Scientist: The starting design is an antibody Fv, and its target is a putative nucleotidyltransferase from Thermobacillus, possibly a single domain of it.

The target sequence is: MPERILARLQALCSDTPALERLVLFGSRAKGTHKYNSDIDLAAYWNGKPPADFHSRVDDAVELYSFDLVDANAVANPLLREEIEKYGVVLYEKERQEE

The starting Fv is: VH: EVQLVQSGPELKKPGASVKVSCKASGYTFKYYPINWVRQAPGQGLEWMGWILTYSGDPTYADDFKGRFVFSLDTSVSTAYLQISSLKAEDTAVYYCERNYILTNWGQGTLVTVSS VL: DIQVTQSPSSLSASVGDRVTITCITSTDVSFPLNWYQQKPGKVPKLLISGLSLLRPGVPSRFSGSGSGTDFTLTISSLQPEDVATYYCLQKYGPLLTFGQGTKVEIK

This is the structural model for those sequences.
């Protein structure tokens, strides 16, 4: 993933208070991707996701295709393993106590 | 706040066993794997492996397959590192930490193995 | 296993100098690398996550960059409190690998 796209995604995440964590998974996280592979993203939320987050991710990744998964809602154990074991954390909110 | 509190220092003889505990608080334990990291005196950091807290499935780095065992007691939000057949070269500080970004390190546990 | 080669292993510089630390991975990894600072007697502290994201409270003189197999931590103007050992950390599949560390000292 290009450094510019990563920086844009991280800036969006920093500007999204309800977002706890953003994880890259799938072929790009495993290093098996092609140039046109989707950017597979899993987002962890504190509360409900902002209604505009998907469109803001679309802007941030420019011409790249992406998939955005609500990690809090994943029921499939194989998908959860992909995210948690093989995923790469792109952003995690640094929390002060309460 | 997120805290990882480890058990106190251990002094052991070669051939003995040790079990280091890492008690987590301030977050939902099952959502974050626990890593173990070793630092021998004057040496760098070595990632030993991790344990998935929702399933208890461990992954070990190659150099730590064998005498090193990770385990959990989820009822008390605690991870464990057990080292069997201790050798002098096992003398080190052992850290636990949460897998993501590794911002929350335990304070470390010194294990000293000497004759 | 992925090998991570960190250079230099140690350096000595004056206050105000620009300092550069490099990590080279053995394979092309397409995702970000973390940087840690460990002061003597202290636990490691995360400085930079996700290649270039500076953590809150970390001075702006620290920056990270790189791609492919080459990654760099830069201190634009070295300060006395920056005396520490610095490590990069990389993930490939389920495995994490630290660089061997770079000890930074003041002349």
């Amino acid at each position: 993933m290009p450094e510019r796209i990563l920086a844009r995604l991280q800036a969006l995440c920093s500007d999204t208070p309800a977002l706890e964590r953003l994880v890259l998974f799938g072929s790009r996280a495993k290093g098996t991707h092609k140039y046109n592979s989707d950017i597979d993203l899993a987002a962890y939320w504190n509360g409900k996701p902002p209604a505009d987050f998907h469109s803001r991710v679309d802007d941030a990744v420019e011409l790249y295709s992406f998939d955005l998964v609500d990690a809090n809602a994943v029921a499939n154990p194989l998908l959860r393993e992909e995210i948690e074991k093989y995923g790469v954390v792109l952003y995690e909110k640094e929390r002060q106590e309460e | 706040e997120v805290q990882l509190v480890q058990s106190g220092p251990e002094l052991k003889k070669p051939g003995a066993s040790v079990k280091v505990s890492c008690k987590a608080s301030g977050y939902t334990f099952k959502y974050y794997p626990i890593n173990w990291v070793r630092q021998a005196p004057g040496q760098g950091l070595e990632w030993m492996g991790w344990i998935l807290t929702y399933s208890g499935d461990p992954t070990y780095a190659d150099d730590f397959k064998g005498r090193f065992v990770f385990s959990l007691d989820t009822s008390v939000s605690t991870a464990y590192l057990q080292i069997s057949s201790l050798k002098a070269e096992d003398t080190a500080v052992y850290y636990c930490e949460r897998n993501y970004i590794l911002t929350n390190w335990g304070q470390g546990t010194l294990v000293t193995v000497s004759s | 296993d992925i090998q991570v080669t960190q250079s230099p292993s140690s350096l000595s510089a004056s206050v105000g100098d620009r300092v550069t630390i490099t990590c080279i991975t053995s394979t092309d990894v397409s995702f970000p690398l973390n940087w840690y600072q460990q002061k003597p007697g202290k636990v490691p502290k995360l400085l930079i996550s996700g290649l270039s994201l500076l953590r809150p409270g970390v001075p702006s003189r620290f920056s990270g960059s790189g791609s492919g197999t080459d990654f760099t931590l830069t201190i634009s103007s070295l300060q006395p409190e920056d005396v520490a050992t610095y490590y990069c950390l990389q993930k490939y599949g389920p495995l994490l690998t630290f660089g061997q560390g770079t000890k930074v000292e003041i002349k």

How does it sit?

Colleague: It has no reliable placement on the target. All structures and binding effects here come from computation, not measurement. H: and L: mark the antibody's heavy and light chains, each numbered sequentially, and unprefixed residues are the target's. The reference is the best design so far.

Scientist: What do H:T59I in CDR-H2 and L:L53Y in CDR-L2 do?

Colleague: Neither original residue has an assignable partner. The mutant is predicted to bind worse. It also lacks a settled pose, so contacts offer no explanation.

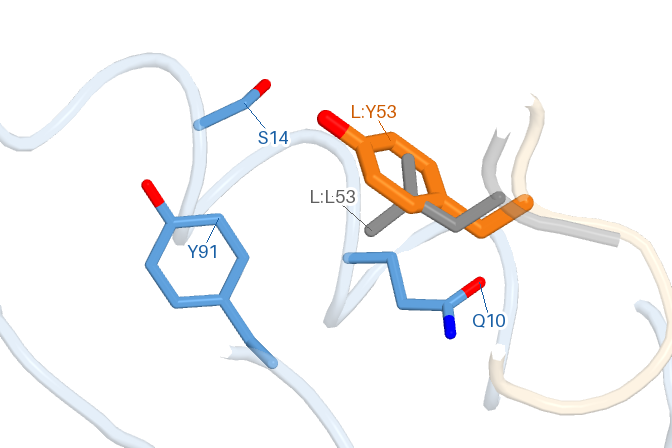
L:L53Y near Q10, S14 and Y91, with the old side chain gray, the new one orange and target residues blue. In every panel, a dashed line is a polar contact in that particular model; the text counts only contacts that most of the models share.

Scientist: And H:Y32A in CDR-H1, H:I101V in CDR-H3 and L:L53V?

Colleague: Again the original contacts are unknown. The calculation disfavors this mutant. All three side chains shrink, but its placement is too uncertain to say which matters.

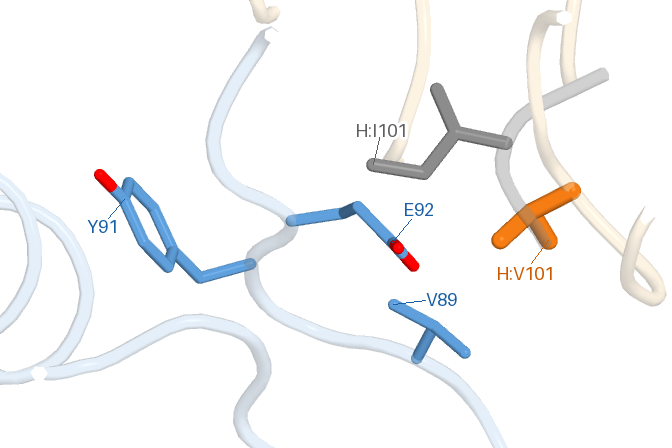
H:I101V with target residues V89, Y91 and E92.

Scientist: What about L:F31L, in CDR-L1?

Colleague: The phenylalanine has no defined partner. With leucine, the modelled interaction gets much stronger, and this becomes the reference. The Fv now takes a definite position, with L:L31 against A29 and V88. A smaller, branched side chain probably fits this nonpolar spot between helix and strand more easily.

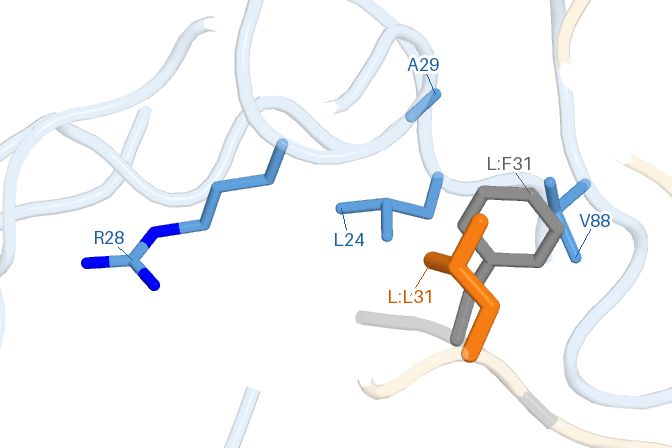
L:F31L among L24, R28, A29 and V88.

Scientist: Suppose we make H:L102N in CDR-H3 and L:G93V in CDR-L3.

Colleague: H:L102 rests against E92, while L:G93 grazes K85 and Y86. The mutant comes out far behind in the prediction. Its pose becomes uncertain. Asparagine removes nonpolar surface, and valine may crowd a turn suited to glycine, but the effects can't be separated.

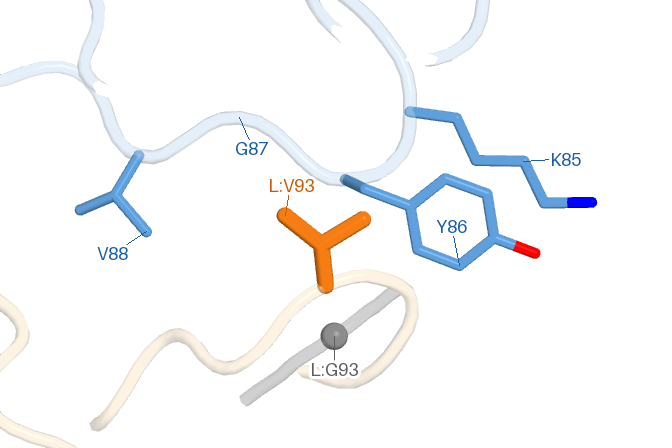
L:G93V laid onto the reference pose, beside K85, Y86, G87 and V88.

Scientist: How about H:Y54F in CDR-H2, H:N99G in CDR-H3 and L:L31F?

Colleague: H:Y54 leans on R80, H:N99 brushes R21 and E92, and L:L31 meets A29 and V88. Predicted binding is about the same, so the reference stays. The new heavy-chain residues make no lasting contact, and L:F31 reaches only A29. Packing on R21, K85 and E92 is lost elsewhere, while L:K91 gains a hydrogen bond to the Y86 backbone, perhaps compensating. Leucine's advantage apparently depends on its surroundings.

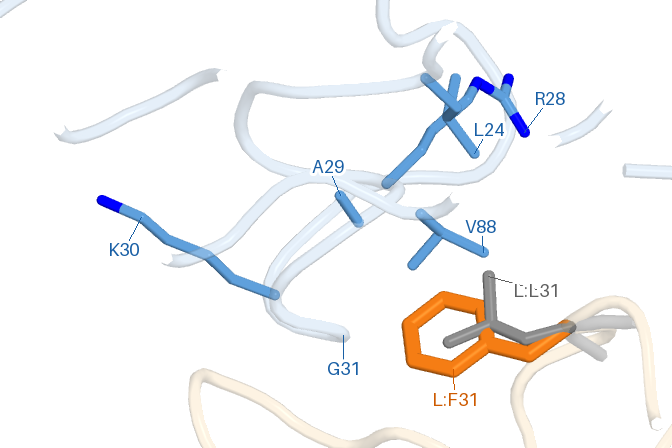
L:L31F with L24, R28, A29, K30, G31 and V88.

Scientist: What happens with L:L51M in CDR-L2, plus L:G93E and L:P94I in CDR-L3?

Colleague: L:L51 lies against E3 and L6. L:G93 skims K85 and Y86, and L:P94 presses on both. The combination is predicted to weaken binding greatly. No dependable pose remains. Replacing neighboring glycine and proline could reshape the loop, although no substitution is isolated.

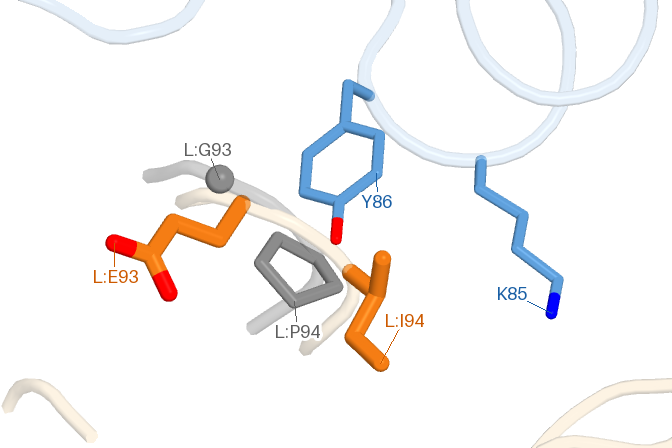
L:P94I and L:G93E beside K85 and Y86.

Scientist: And L:L51M alone?

Colleague: Replacing the leucine that covers E3 and L6 leaves the prediction essentially unchanged, and the reference stands. Methionine touches them more lightly, and H:L102 leaves E92. Another nonpolar side chain seems tolerable here, which points toward the CDR-L3 substitutions in the previous mutant.

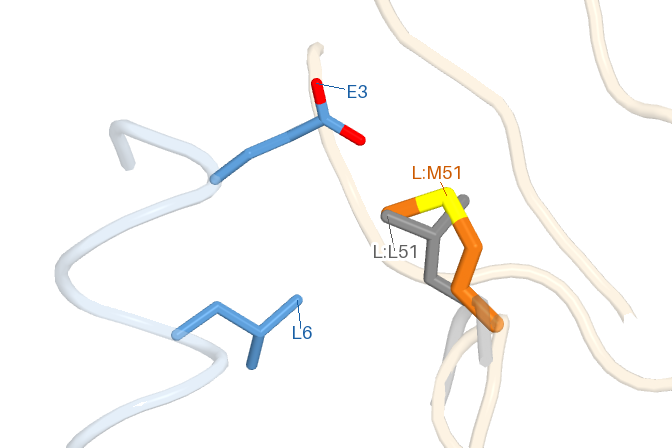
L:L51M next to E3 and L6.

Scientist: What do L:S30Q in CDR-L1 and L:G50R in CDR-L2 give?

Colleague: Both original residues hydrogen-bond through their backbones, L:S30 to the M1 backbone and L:G50 to Q10. The mutant is strongly disfavored by the calculation. It has no clear placement. Backbone bonds require close approach, which either longer side chain might obstruct.

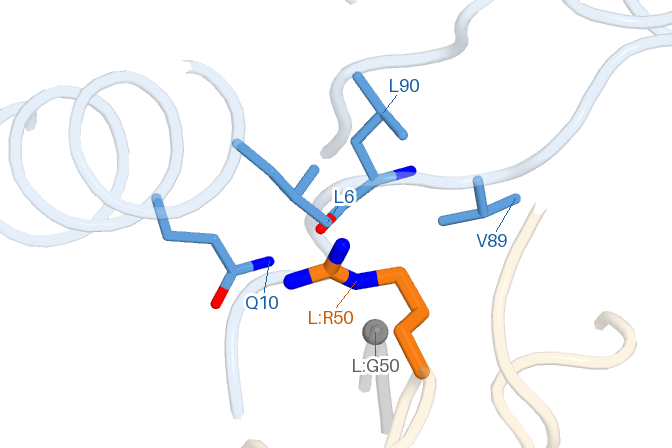
L:G50R with L6, Q10, V89 and L90.

Scientist: Take H:I101F with L:L31Y.

Colleague: H:I101 sits on V89, and L:L31 on A29 and V88. The modelled interaction gets weaker. H:F101 keeps V89, while L:Y31 keeps V88 and trades A29 for L24. H:R98 gains a salt bridge with E92, but H:L52 comes off K85. The rings may shift the fit, though either could be responsible.

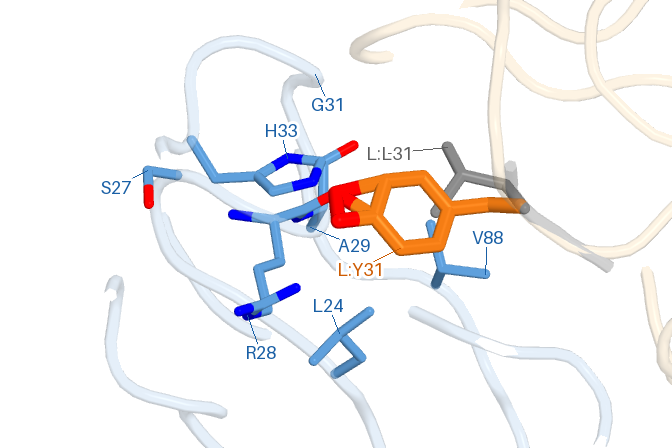
L:L31Y among L24, S27, R28, A29, G31, H33 and V88.

Scientist: How do L:L51K and L:L53I fare?

Colleague: L:L51 contacts E3 and L6, and L:L53 contacts Q10. This mutant is predicted to bind far worse. Lysine forms a salt bridge with E3, and isoleucine keeps Q10. However, the L:G50 hydrogen bond disappears, L:P32 leaves L90, H:L102 leaves E92, and H:R98 approaches the similarly charged R95. An exposed salt bridge probably can't repay that disruption.

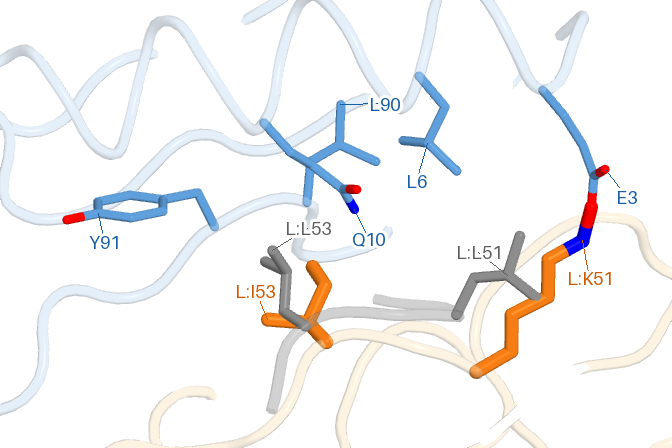
L:L51K and L:L53I with E3, L6, Q10, L90 and Y91.

Scientist: What about L:P94I by itself?

Colleague: The proline nestles against K85 and Y86 at the end of a helix. The mutant comes out behind in the prediction. Isoleucine touches the same residues, H:N99 gains a hydrogen bond to R21, and H:L102 loses E92. Contacts explain little, so proline may matter for its backbone rigidity. The drop is smaller than with L:L51M and L:G93E included, casting suspicion on the glutamate.

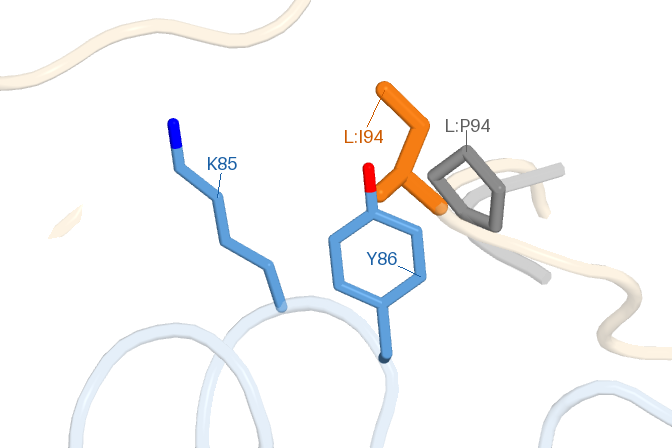
L:P94I against K85 and Y86.

Scientist: And L:K91Y with L:Y92Q, in CDR-L3?

Colleague: L:K91 hydrogen-bonds to the backbone of K85 and G87, while L:Y92 just reaches K30. The modelled interaction gets much weaker. The Fv no longer settles into place. Lysine's charged tip suits carbonyls exposed where a helix ends, and tyrosine probably can't reproduce that, though glutamine may contribute too.

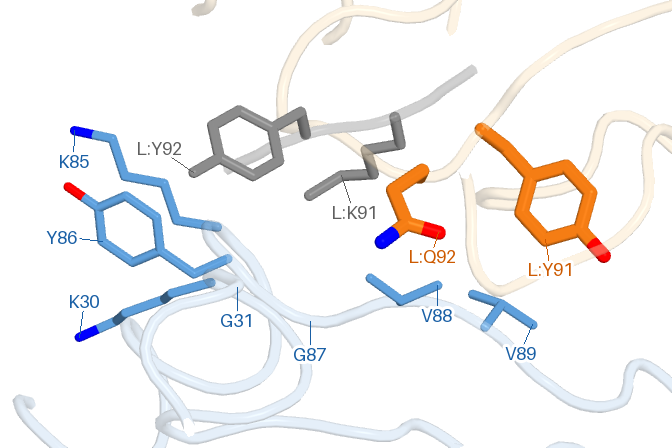
L:K91Y and L:Y92Q with K30, G31 and K85 through V89.

Scientist: What comes of H:Y31D in CDR-H1, H:T103Y in CDR-H3 and L:Y92L?

Colleague: H:Y31 grazes R21, H:T103 has no regular partner, and L:Y92 grazes K30. The calculation favors this mutant, and all three substitutions enter the reference. H:D31 makes no persistent contact, H:Y103 brushes R95, and L:L92 settles against K30. L:G93 gains a backbone hydrogen bond with A29, L:S30 rests on M1 and L:P56 on R95, while H:Y32 loses its packing on R21. Leucine may let CDR-L3 approach more closely, but the credit belongs to the set.

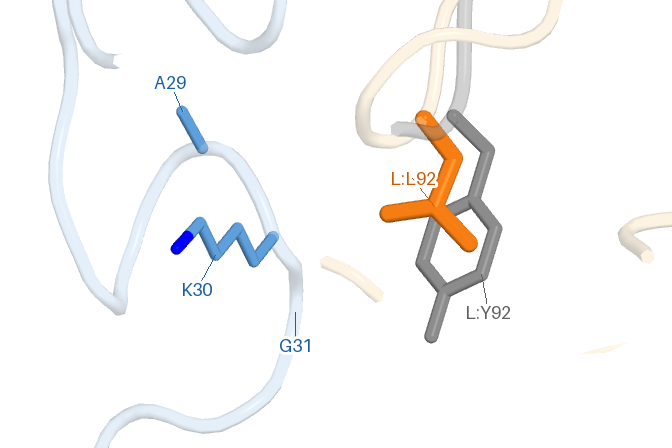
L:Y92L beside A29, K30 and G31.

Scientist: Consider H:Y32E, H:I101Y and L:L92Y.

Colleague: H:Y32 hydrogen-bonds to R21, H:I101 covers V89, and L:L92 lies along K30. Together the substitutions are predicted to weaken binding. H:E32 forms salt bridges with R21 and R95 but sits near the negative E92. H:Y101 contacts V88 and V89, and L:Y92 keeps K30. The backbone bonds to M1 and A29 vanish, as does the L:P56 contact with R95. Those losses and the repulsion plausibly outweigh the gains.

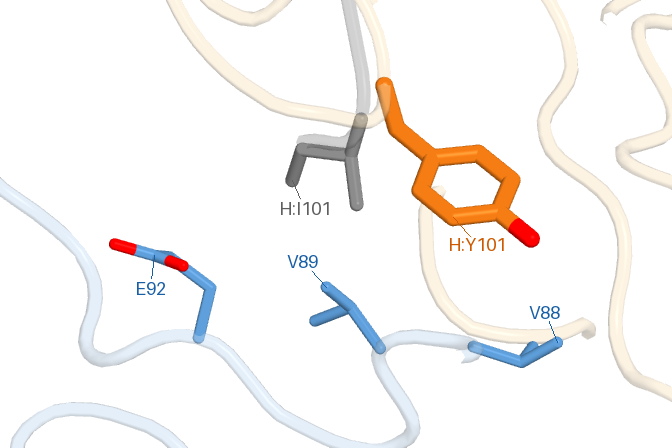
H:I101Y with V88, V89 and E92.

Scientist: What about H:Y27D in CDR-H1 with H:Y54R?

Colleague: H:Y27 has no consistent target contact, and H:Y54 lies against R80 and E84. The mutant comes out ahead in the prediction and becomes the reference. H:D27 likewise has no partner. H:R54 still rests on R80 and forms a salt bridge with E84, while L:P56 leaves R95. Arginine offers both a flat packing surface and a positive charge, probably worth the repulsion from R80, though it isn't tested alone.

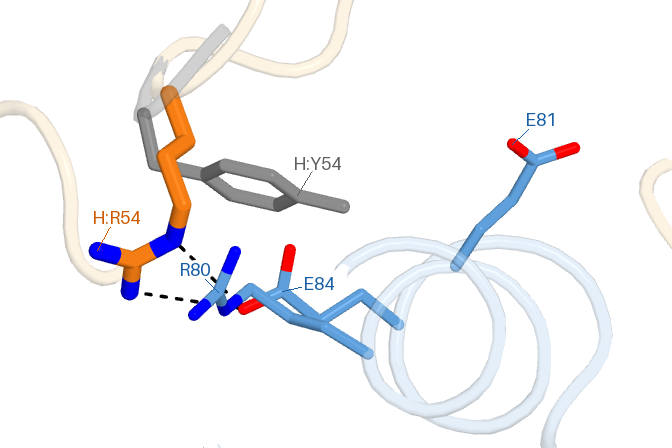
H:Y54R with R80, E81 and E84.

Scientist: And H:D27Y, H:T53I in CDR-H2 and H:Y100W in CDR-H3?

Colleague: Neither H:D27 nor H:T53 steadily engages the target, whereas H:Y100 spans R21, E84 and V89. The calculation shows little difference, so the reference is kept. H:Y27 and H:I53 also lack partners. Tryptophan retains the packing and adds a hydrogen bond to the E84 backbone, so either ring seems acceptable. Restoring H:Y27 without evident cost hints that H:R54 supplies the preceding gain.

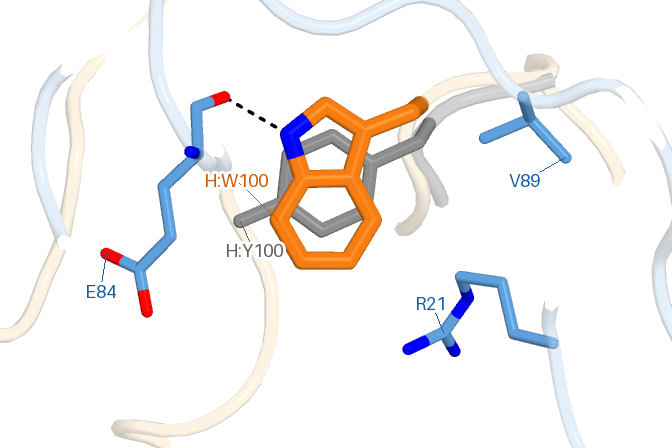
H:Y100W among R21, E84 and V89.

Scientist: How about H:I101V with L:S52I and L:L53Y in CDR-L2?

Colleague: H:I101 contacts V89 and E92, L:S52 brushes Q10, and L:L53 rests on it. The mutant is predicted to bind much worse. Its placement becomes unreliable. Valine may cover the strand less well, or added bulk may crowd the helix around Q10.

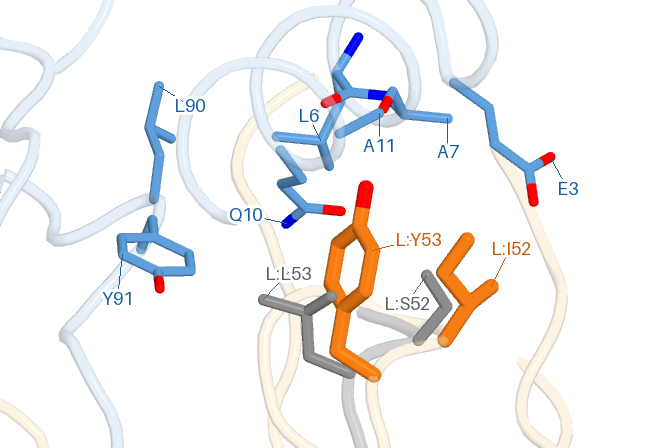
L:L53Y and L:S52I laid onto the reference pose, with E3, L6, A7, Q10, A11, L90 and Y91.

Scientist: Which design is best overall?

Colleague: The one carrying H:Y27D, H:Y31D, H:Y54R, H:T103Y, L:F31L and L:Y92L. It is predicted to bind far better than the start, with a well-defined modelled interface.

Its sequence is: VH: EVQLVQSGPELKKPGASVKVSCKASGDTFKDYPINWVRQAPGQGLEWMGWILTRSGDPTYADDFKGRFVFSLDTSVSTAYLQISSLKAEDTAVYYCERNYILYNWGQGTLVTVSS VL: DIQVTQSPSSLSASVGDRVTITCITSTDVSLPLNWYQQKPGKVPKLLISGLSLLRPGVPSRFSGSGSGTDFTLTISSLQPEDVATYYCLQKLGPLLTFGQGTKVEIK

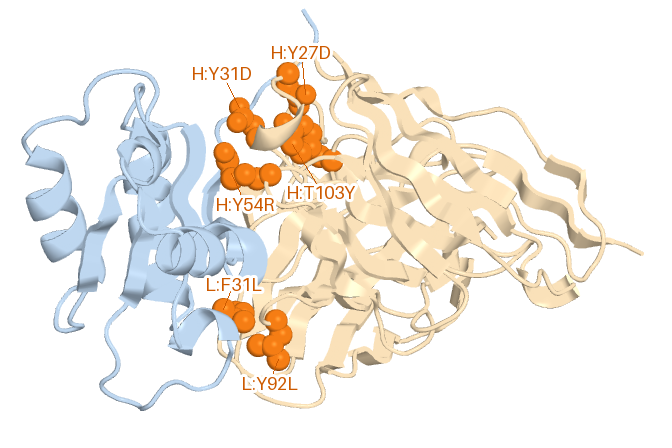
The whole final complex, with the target pale blue, the binder pale orange and side chains that differ from the start as orange spheres.

Scientist: So what does this target want from a binder?

Colleague: The predictions favor nonpolar cover over the V88–L90 strand and nearby A29, from L:L31, L:P32 and H:I101, with an aromatic H:Y100 reaching R21, E84 and V89. The leucines L:L51 and L:L53 cover E3, L6 and Q10, and L:L92 meets K30.

Around the helix ending at Y86, they favor L:K91 for backbone hydrogen bonds, L:P94 for packing and H:R54 opposite E84. K85 is held by H:W50, H:L52 and a salt bridge from H:D57. H:Y32 hydrogen-bonds to R21 and R95 without bringing a charge near E92.

They also favor small residues at L:S30, L:G50 and L:G93, whose backbones bond to M1, Q10 and A29. Avoid enlarging these, replacing L:K91 or L:P94, or adding salt bridges at the expense of packing and backbone bonds. Most of these preferences rest on combined substitutions, so the support is most direct for L:L31 and L:P94, and even the leucine's benefit depends on context.